Biochemist: What is the target, and how does the starting design sit on it?

Structural biologist: The target is the catalytic subunit of molybdopterin synthase from Micrococcales, or possibly one domain of it. The design is a helical minibinder of 63 residues, and it has no reliable placement on the target. Every structure and outcome here is computed, with no experimental confirmation.

Biochemist: For reference, the target sequence is: MSAPDRPLAPPDTAPPDTAPPAVVTDRPLDAAALEASVVNARCGAALTFTGIVRDHDPEAEGTVTSLDYSSHPDAERILREILARHARGPQDPAGEVRIAAAHRTGHLDVGDLALVVAVASAHRAEAFETCRAVVEDIKAEVPIWKRQHTASGDAHWVGLP

The starting binder is: MSEEEIKKELAEEVIEYLAEKFGDKVENFIPAIYYVVKKRDGKSPEQMVKLAMEDVEKIIESQ

The two are predicted to dock like this:
């Protein structure tokens, strides 16, 4: 029984070089680096969304001073799956859409970036539509939670019963 | 009793059980416990305790 002569070619929908990142990390986020990871010569539009820690929250008593973000061990896989279902390869007849995202965990102060989503596409309509949809899906599906700290020293988890 | 109330009571039982093992540190896992309860509909309370313990152990191992 003979071995195959050569490996099969990768699918046409494979990314051209490396897949843009989908990361859950305790390190500070770099929005410019994420945007750079999605742009290529075929892209005429790029959009970067940043989720920034604010000092106001309707559920908080008083001024928010910091957050702790925690994540379920599945969070990065779920983030990757969200990006994969919105991305479109270079042969897609609706046009290529490249997407990267990173969510920060651990301790964040007011002004720190909690979430960055970068989208690149040939034209602006796809970039806007995709970025909005991805951000909404991340907030709905990714098991990452925040615990708010206030100036009074109180702490509470947001969105629990 | 609503489905949400049932899930809340199950989560509280899981929290109490895990508090015996982890003490005050159980507070770091409360959202993960609610997540397990929400995603594991149809399981017995005993099954949910086991799943929550597995997820908590994974979180601890990743730190």
């Amino acid at each position: 029984m003979s071995a195959p002569d050569r490996p099969l070619a990768p699918p046409d929908t494979a990314p051209p070089d490396t897949a843009p990142p989908a990361v859950v990390t305790d390190r500070p986020l770099d929005a410019a680096a994420l945007e750079a990871s999605v742009v290529n010569a075929r892209c005429g539009a790029a959009l970067t969304f940043t989720g920034i820690v604010r000092d106001h929250d309707p559920e908080a008593e008083g001024t928010v001073t910091s957050l702790d973000y925690s994540s379920h061990p599945d969070a990065e896989r779920i983030l990757r799956e969200i990006l994969a279902r919105h991305a479109r390869g270079p042969q897609d007849p609706a046009g290529e859409v490249r997407i990267a995202a990173a969510h920060r965990t651990g301790h964040l102060d007011v002004g720190d970036l909690a979430l960055v989503v970068a989208v690149a596409s040939a034209h602006r309509a796809e970039a806007f539509e995709t970025c909005r949809a991805v951000v909404e899906d991340i907030k709905a599906e990714v098991p990452i939670w925040k615990r708010q700290h206030t100036a009074s020293g109180d702490a509470h988890w947001v969105g629990l019963p | 009793m609503s489905e949400e109330e049932i899930k809340k009571e199950l989560a509280e039982e899981v929290i109490e059980y895990l508090a015996e093992k982890f003490g005050d540190k159980v507070e770091n896992f409360i959202p993960a416990i609610y997540y397990v309860v929400k995603k594991r509909d149809g399981k017995s309370p005993e099954q949910m305790v086991k799943l929550a313990m597995e997820d908590v152990e994974k979180i601890i191992e990743s730190q």

That is our running best to begin with. What does Pro31Val do, in the binder's second helix?

Structural biologist: It is predicted to be deleterious. Valine replaces a rigid ring with a branched side chain and restores a backbone NH. Neither design docks convincingly, so no contact explains the decline.

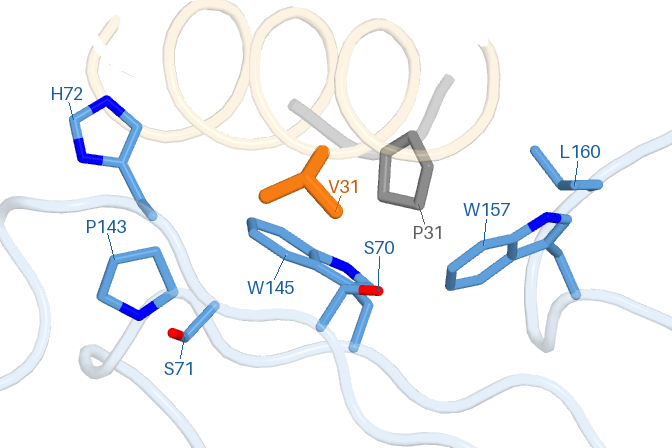
Pro31Val near the target's Trp145, Trp157 and Leu160, with the old side chain gray, the new one orange and target residues blue. The close-ups each come from a single predicted structure, whose polar contacts are dashed; the text follows the consensus of the predictions, so the two can differ.

Biochemist: And Tyr35Arg, a turn further along that helix?

Structural biologist: Predicted binding is weaker. An aromatic ring gives way to a flexible, positively charged chain, and the binder's position stays uncertain.

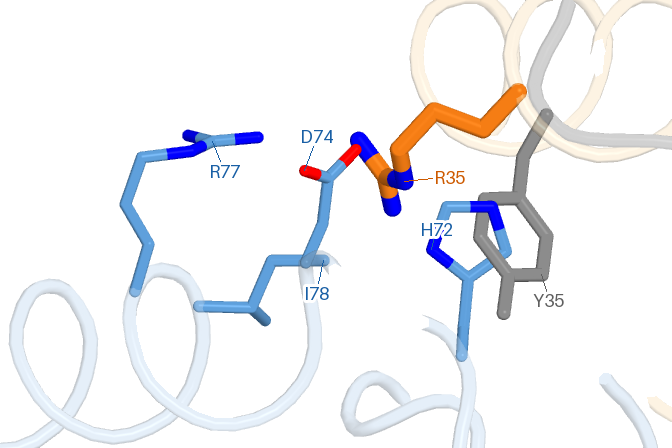
Tyr35Arg with the target's His72, Asp74, Arg77 and Ile78, the old binder overlaid on the new pose.

Biochemist: What about Tyr35Phe+Asp55Asn, which also involves the third helix?

Structural biologist: The pair is predicted to be neutral, although an interface now takes shape. The binder's Phe35 rests against the target's His72, Pro143 and Trp145, while its Asn55 hydrogen-bonds to His72. One swap removes a hydroxyl and the other a charge, and their effects can't be separated. Neither is kept.

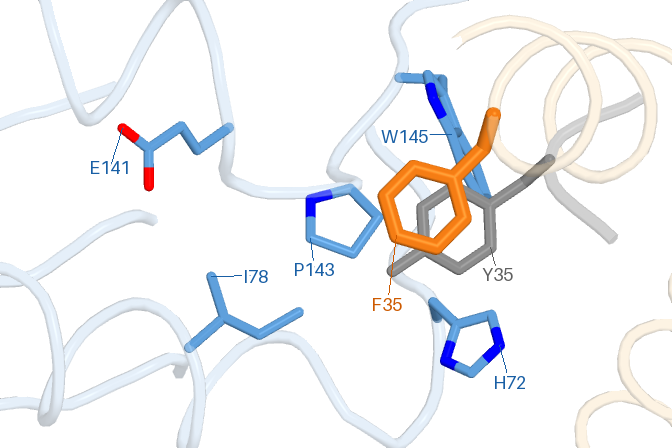
Tyr35Phe with the target's His72, Ile78, Pro143 and Trp145.

Biochemist: How does Tyr35Leu+Asp55Pro fare at the same positions?

Structural biologist: It is inferior by the score, with no dependable pose. Leucine lacks a flat aromatic face, and proline tends to disrupt the middle of a helix, so either could be responsible.

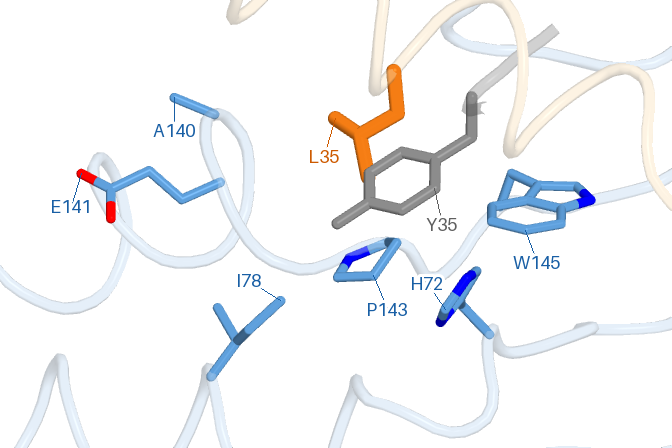
Tyr35Leu with the target's His72, Ile78, Pro143 and Trp145.

Biochemist: What happens with Pro31Leu+Tyr35Trp?

Structural biologist: That variant is expected to reduce affinity. Both swaps add hydrophobic bulk to the second helix, but the placement remains unresolved, and this result alone can't apportion the blame.

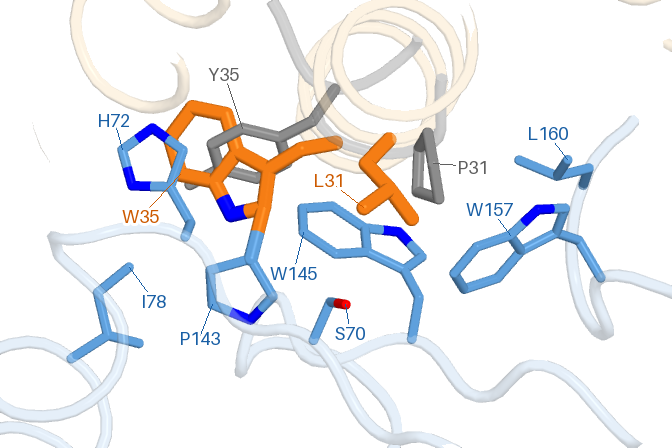
Pro31Leu+Tyr35Trp with the target's His72, Pro143, Trp145, Trp157 and Leu160.

Biochemist: And Lys8Glu, in the first helix?

Structural biologist: Predicted binding is about the same. Glu8 lies against the target's Pro161, a nonpolar residue with no obvious preference for either charge. The reversal isn't carried forward.

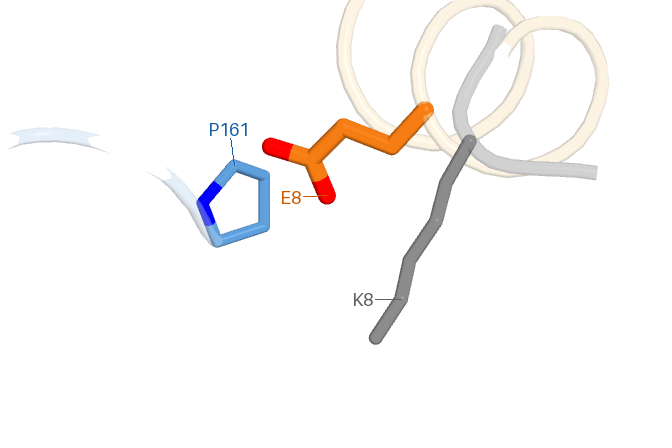
Lys8Glu with the target's Pro161.

Biochemist: What does Pro31Ala+Ile59Leu give?

Structural biologist: It is predicted to be deleterious. Alanine removes the ring at 31, and leucine shifts the branch point of a third-helix side chain. With no trustworthy pose before or after, the cause is unclear.

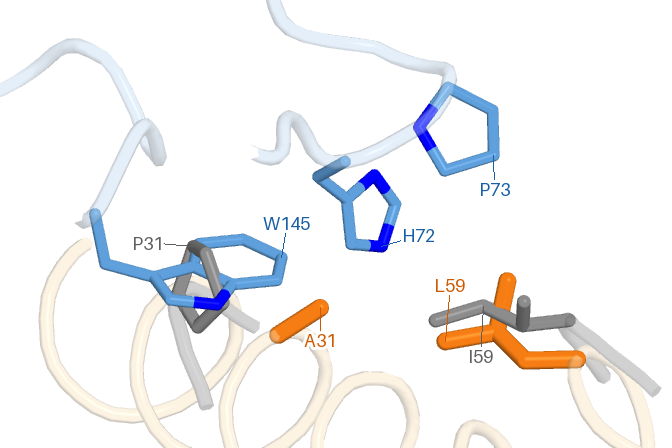
Pro31Ala+Ile59Leu with the target's His72, Pro73 and Trp145, the old binder overlaid on the new pose.

Biochemist: How about Glu27Gln, early in the second helix?

Structural biologist: It is level with the running best by the score. Removing the charge while preserving the shape leaves the docking undecided, so Glu27 stays.

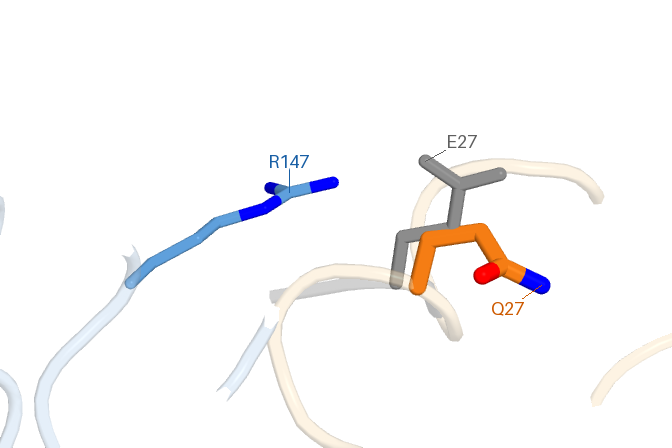
Glu27Gln with the target's Arg147.

Biochemist: And Tyr34Pro, within that helix?

Structural biologist: Predicted binding is weaker. There are no reliable contacts to compare, but the swap removes a large ring and the backbone NH that a helix normally uses for hydrogen bonding.

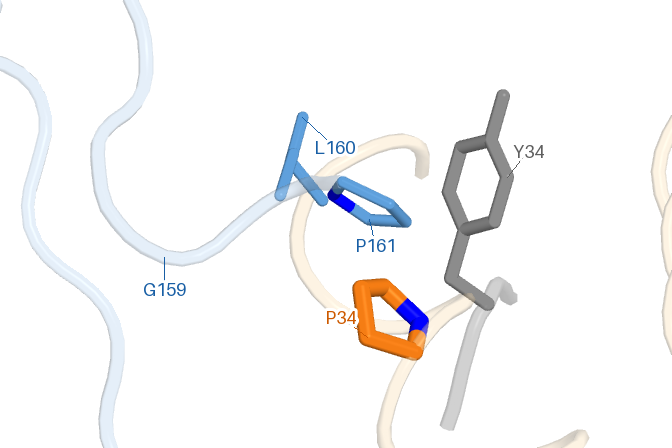
Tyr34Pro with the target's Gly159, Leu160 and Pro161.

Biochemist: What about Tyr34Ile?

Structural biologist: It is inferior by the score, and again the binder finds no definite site. Isoleucine retains the backbone NH, so losing the tyrosine side chain may be the problem it shares with proline.

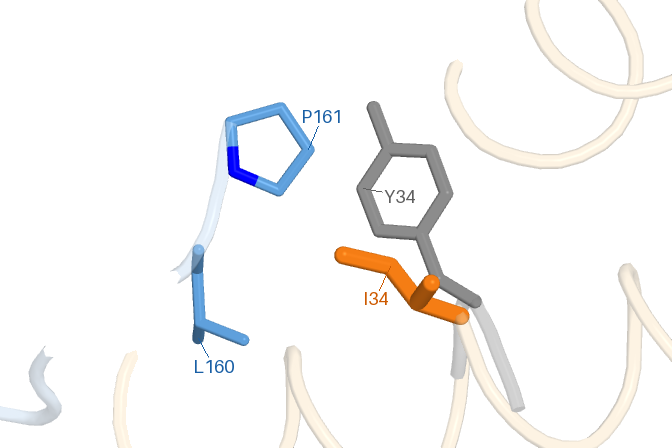
Tyr34Ile with the target's Leu160 and Pro161, the old binder overlaid on the new pose.

Biochemist: What does Lys58His do in the third helix?

Structural biologist: It is predicted to be neutral. The shorter, mostly uncharged histidine makes no persistent contact with the target, which fits the lack of effect. Lys58 is retained.

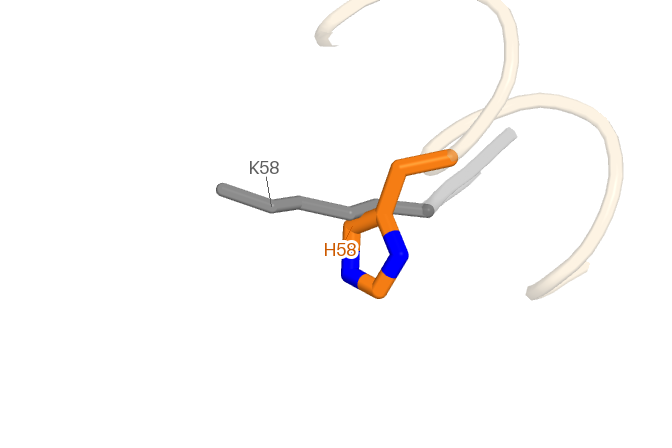
Lys58His, with the old binder overlaid on the new pose and no target residue near enough to draw.

Biochemist: And Tyr34Met+Ile59Tyr?

Structural biologist: The combination is expected to reduce affinity, and its pose is uncertain. It continues the pattern of poorer results without Tyr34, though the bulkier residue at 59 could also contribute.

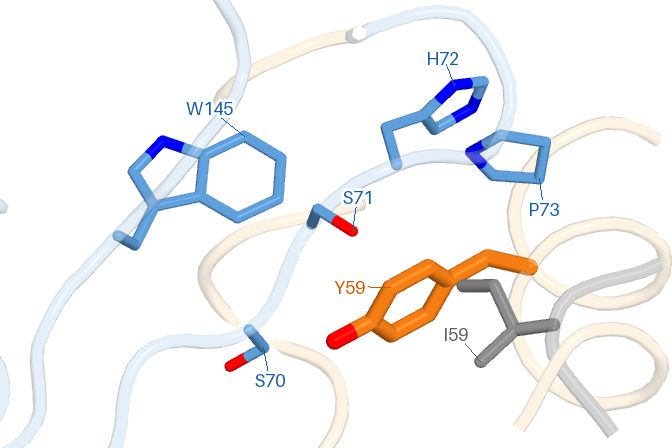
Ile59Tyr with the target's His72, Pro73 and Trp145.

Biochemist: What does Tyr35Trp do by itself?

Structural biologist: It is far superior by the score and becomes the running best. The binder now has a defined pose, with Trp35 nestled against the target's His72 and Pro143 in loops, Ile78 in a helix and Trp145 in a strand.

That patch is rich in rings and largely nonpolar. The broad indole probably covers it better than tyrosine, phenylalanine or leucine, and suits it better than charged arginine. Since Pro31Leu+Tyr35Trp fell below the starting design, we can also see that Leu31 cancels this benefit.

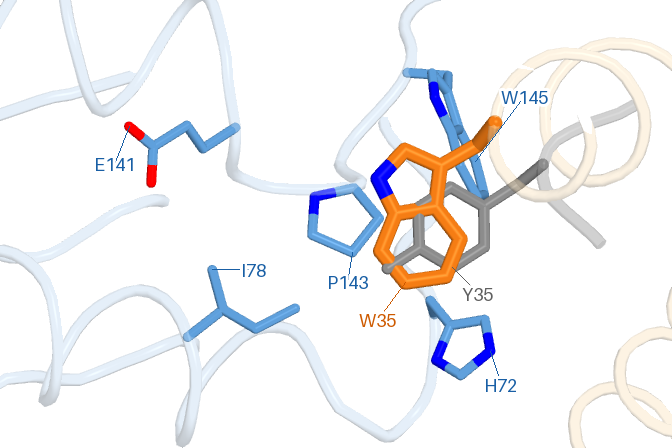
Tyr35Trp with the target's His72, Ile78, Pro143 and Trp145.

Biochemist: With Trp35 in place, what does Asp55Glu do?

Structural biologist: Predicted binding is much stronger, making this the new running best. The binder's Asp55 already touches and hydrogen-bonds to the target's His72. Glu55 does the same, and also comes close to the target's Asp74, a like charge that would ordinarily be unfavorable.

Elsewhere, the binder's Lys58 now meets His72, and its Ile59 meets Trp145. The extra methylene may let the third helix settle more comfortably while preserving the hydrogen bond, but that is an inference.

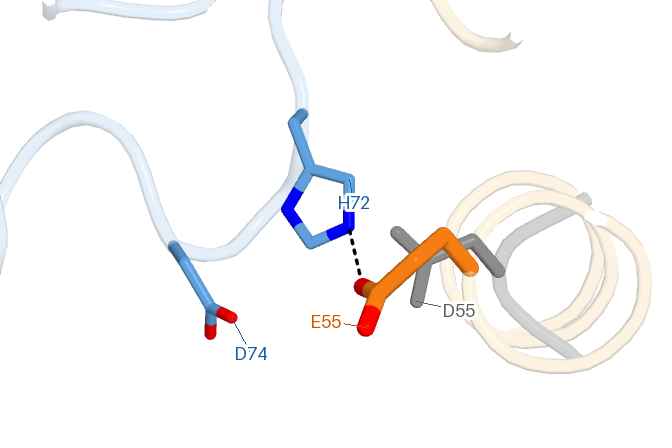
Asp55Glu with the target's His72 and Asp74.

Biochemist: What about adding Glu12Lys+Ala32Met?

Structural biologist: The pair is predicted to be beneficial, and both swaps join the running best. Position 12, in the first helix, has no lasting target contact with either charge. In the second helix, Ala32 touches the target's Trp145, whereas Met32 reaches His72 as well. A flexible, sulfur-containing chain suits such aromatic neighbors, but without either swap alone we can't assign the credit.

The surrounding interface shifts too. The binder's Asn28 gains a hydrogen bond to Arg147, Pro31 meets Leu160, and Ile59 meets Pro73. Meanwhile, its Tyr34 leaves Leu160, Lys38 loses a hydrogen bond to the target's Ala140 backbone, and Glu55 stops packing against His72 while still hydrogen-bonding to it.

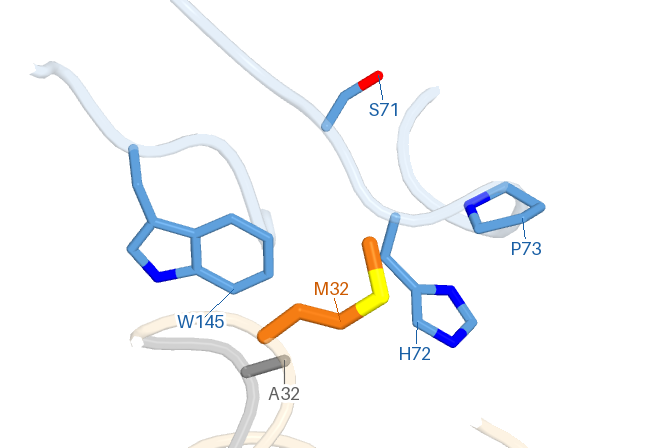
Ala32Met with the target's Ser71, His72, Pro73 and Trp145.

Biochemist: And Ile33Val, in the second helix of that design?

Structural biologist: It is expected to reduce affinity sharply, so Ile33 stays. Neither side chain is in regular contact with the target, yet the binder's Asn28 loses its bond to Arg147, and its Ile30 and Pro31 both part from Leu160. New hydrogen bonds from Trp35 and Lys38 to the target's Glu141 and Ala140 backbone, respectively, don't compensate, nor does Lys58 touching His72.

Ile33 may support the binder's own core, so that losing one carbon changes how the helix is presented.

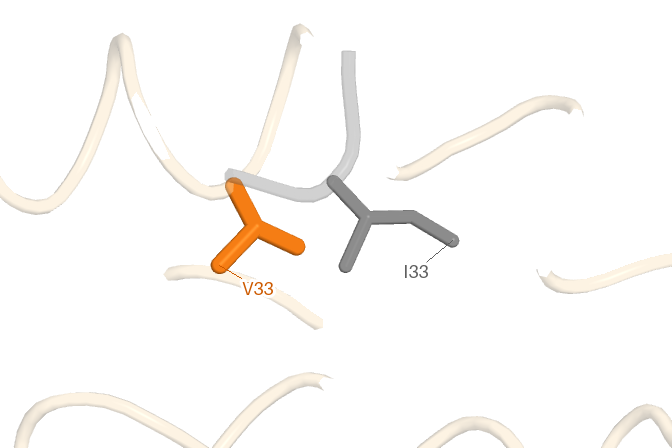
Ile33Val, with no target residue near enough to draw.

Biochemist: How does Ile30Leu+Ile33Val compare with the running best?

Structural biologist: It is far inferior by the score, and isn't kept. Leu30 touches the target's Leu160 as Ile30 does, and Val33 still makes no steady target contact. The binder again loses the links from Asn28 to Arg147 and from Pro31 to Leu160, and Met32 slips off His72. Tyr34 regains Leu160, and the same hydrogen bonds to the Ala140 and Glu141 backbone appear.

Ile33Val alone causes a large drop, so it is the likely culprit, and Leu30 doesn't rescue it.

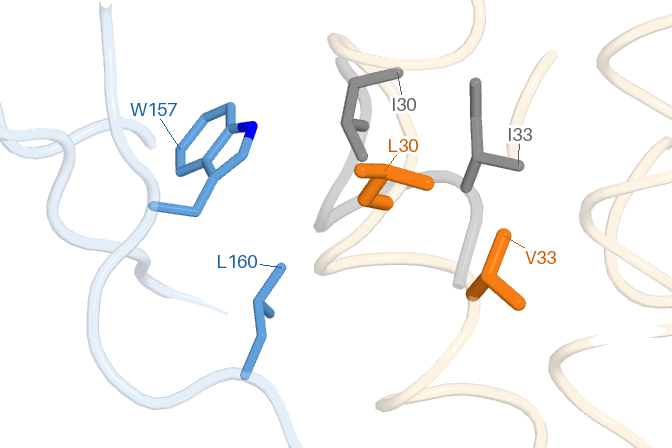
Ile30Leu+Ile33Val with the target's Trp157 and Leu160.

Biochemist: Which design is best overall?

Structural biologist: The one carrying Glu12Lys+Ala32Met+Tyr35Trp+Asp55Glu. It is far superior to the start by the score, and its interface is predicted with confidence.

Its sequence is: MSEEEIKKELAKEVIEYLAEKFGDKVENFIPMIYWVVKKRDGKSPEQMVKLAMEEVEKIIESQ

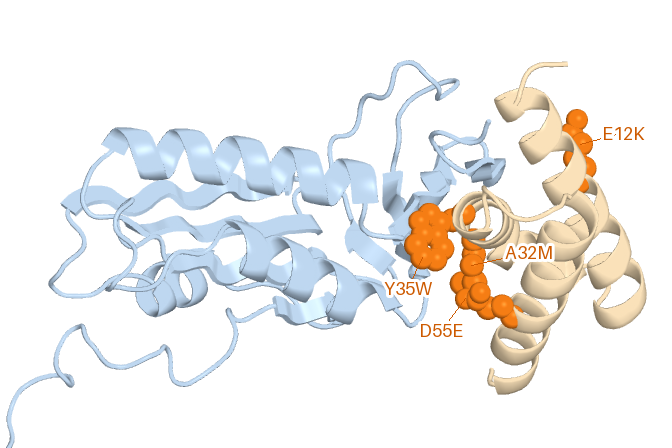
The whole final complex, with the target pale blue, the binder pale orange and the side chains that differ from the start as orange spheres.

Biochemist: So what does this target want from a binder?

Structural biologist: The predictions favor a helix that lays nonpolar side chains across the target's His72, Pro143, Trp145, Trp157 and Leu160. The clearest preference is tryptophan at binder position 35, which also reaches Ile78. Beside it, Met32 spans His72 and Trp145, though its benefit is seen only together with Lys12. Pro31 fits against Trp145, Trp157 and Leu160, Ile30 adds to the Leu160 contact, and Tyr34 and Lys8 meet Pro161.

Polar contacts border that patch. The binder's Glu27 makes a backbone hydrogen bond with Trp157, and its Asn28 bonds to Arg147. From the third helix, Ile59 rests on Pro73, and glutamate at 55 is favored over aspartate as a partner for His72, despite the target's nearby Asp74.

The predictions argue against arginine at 35 and against replacing Pro31 or Tyr34, although most of that evidence comes from designs with uncertain poses. They also strongly disfavor shortening Ile33 to valine, even though that residue makes no steady contact with the target.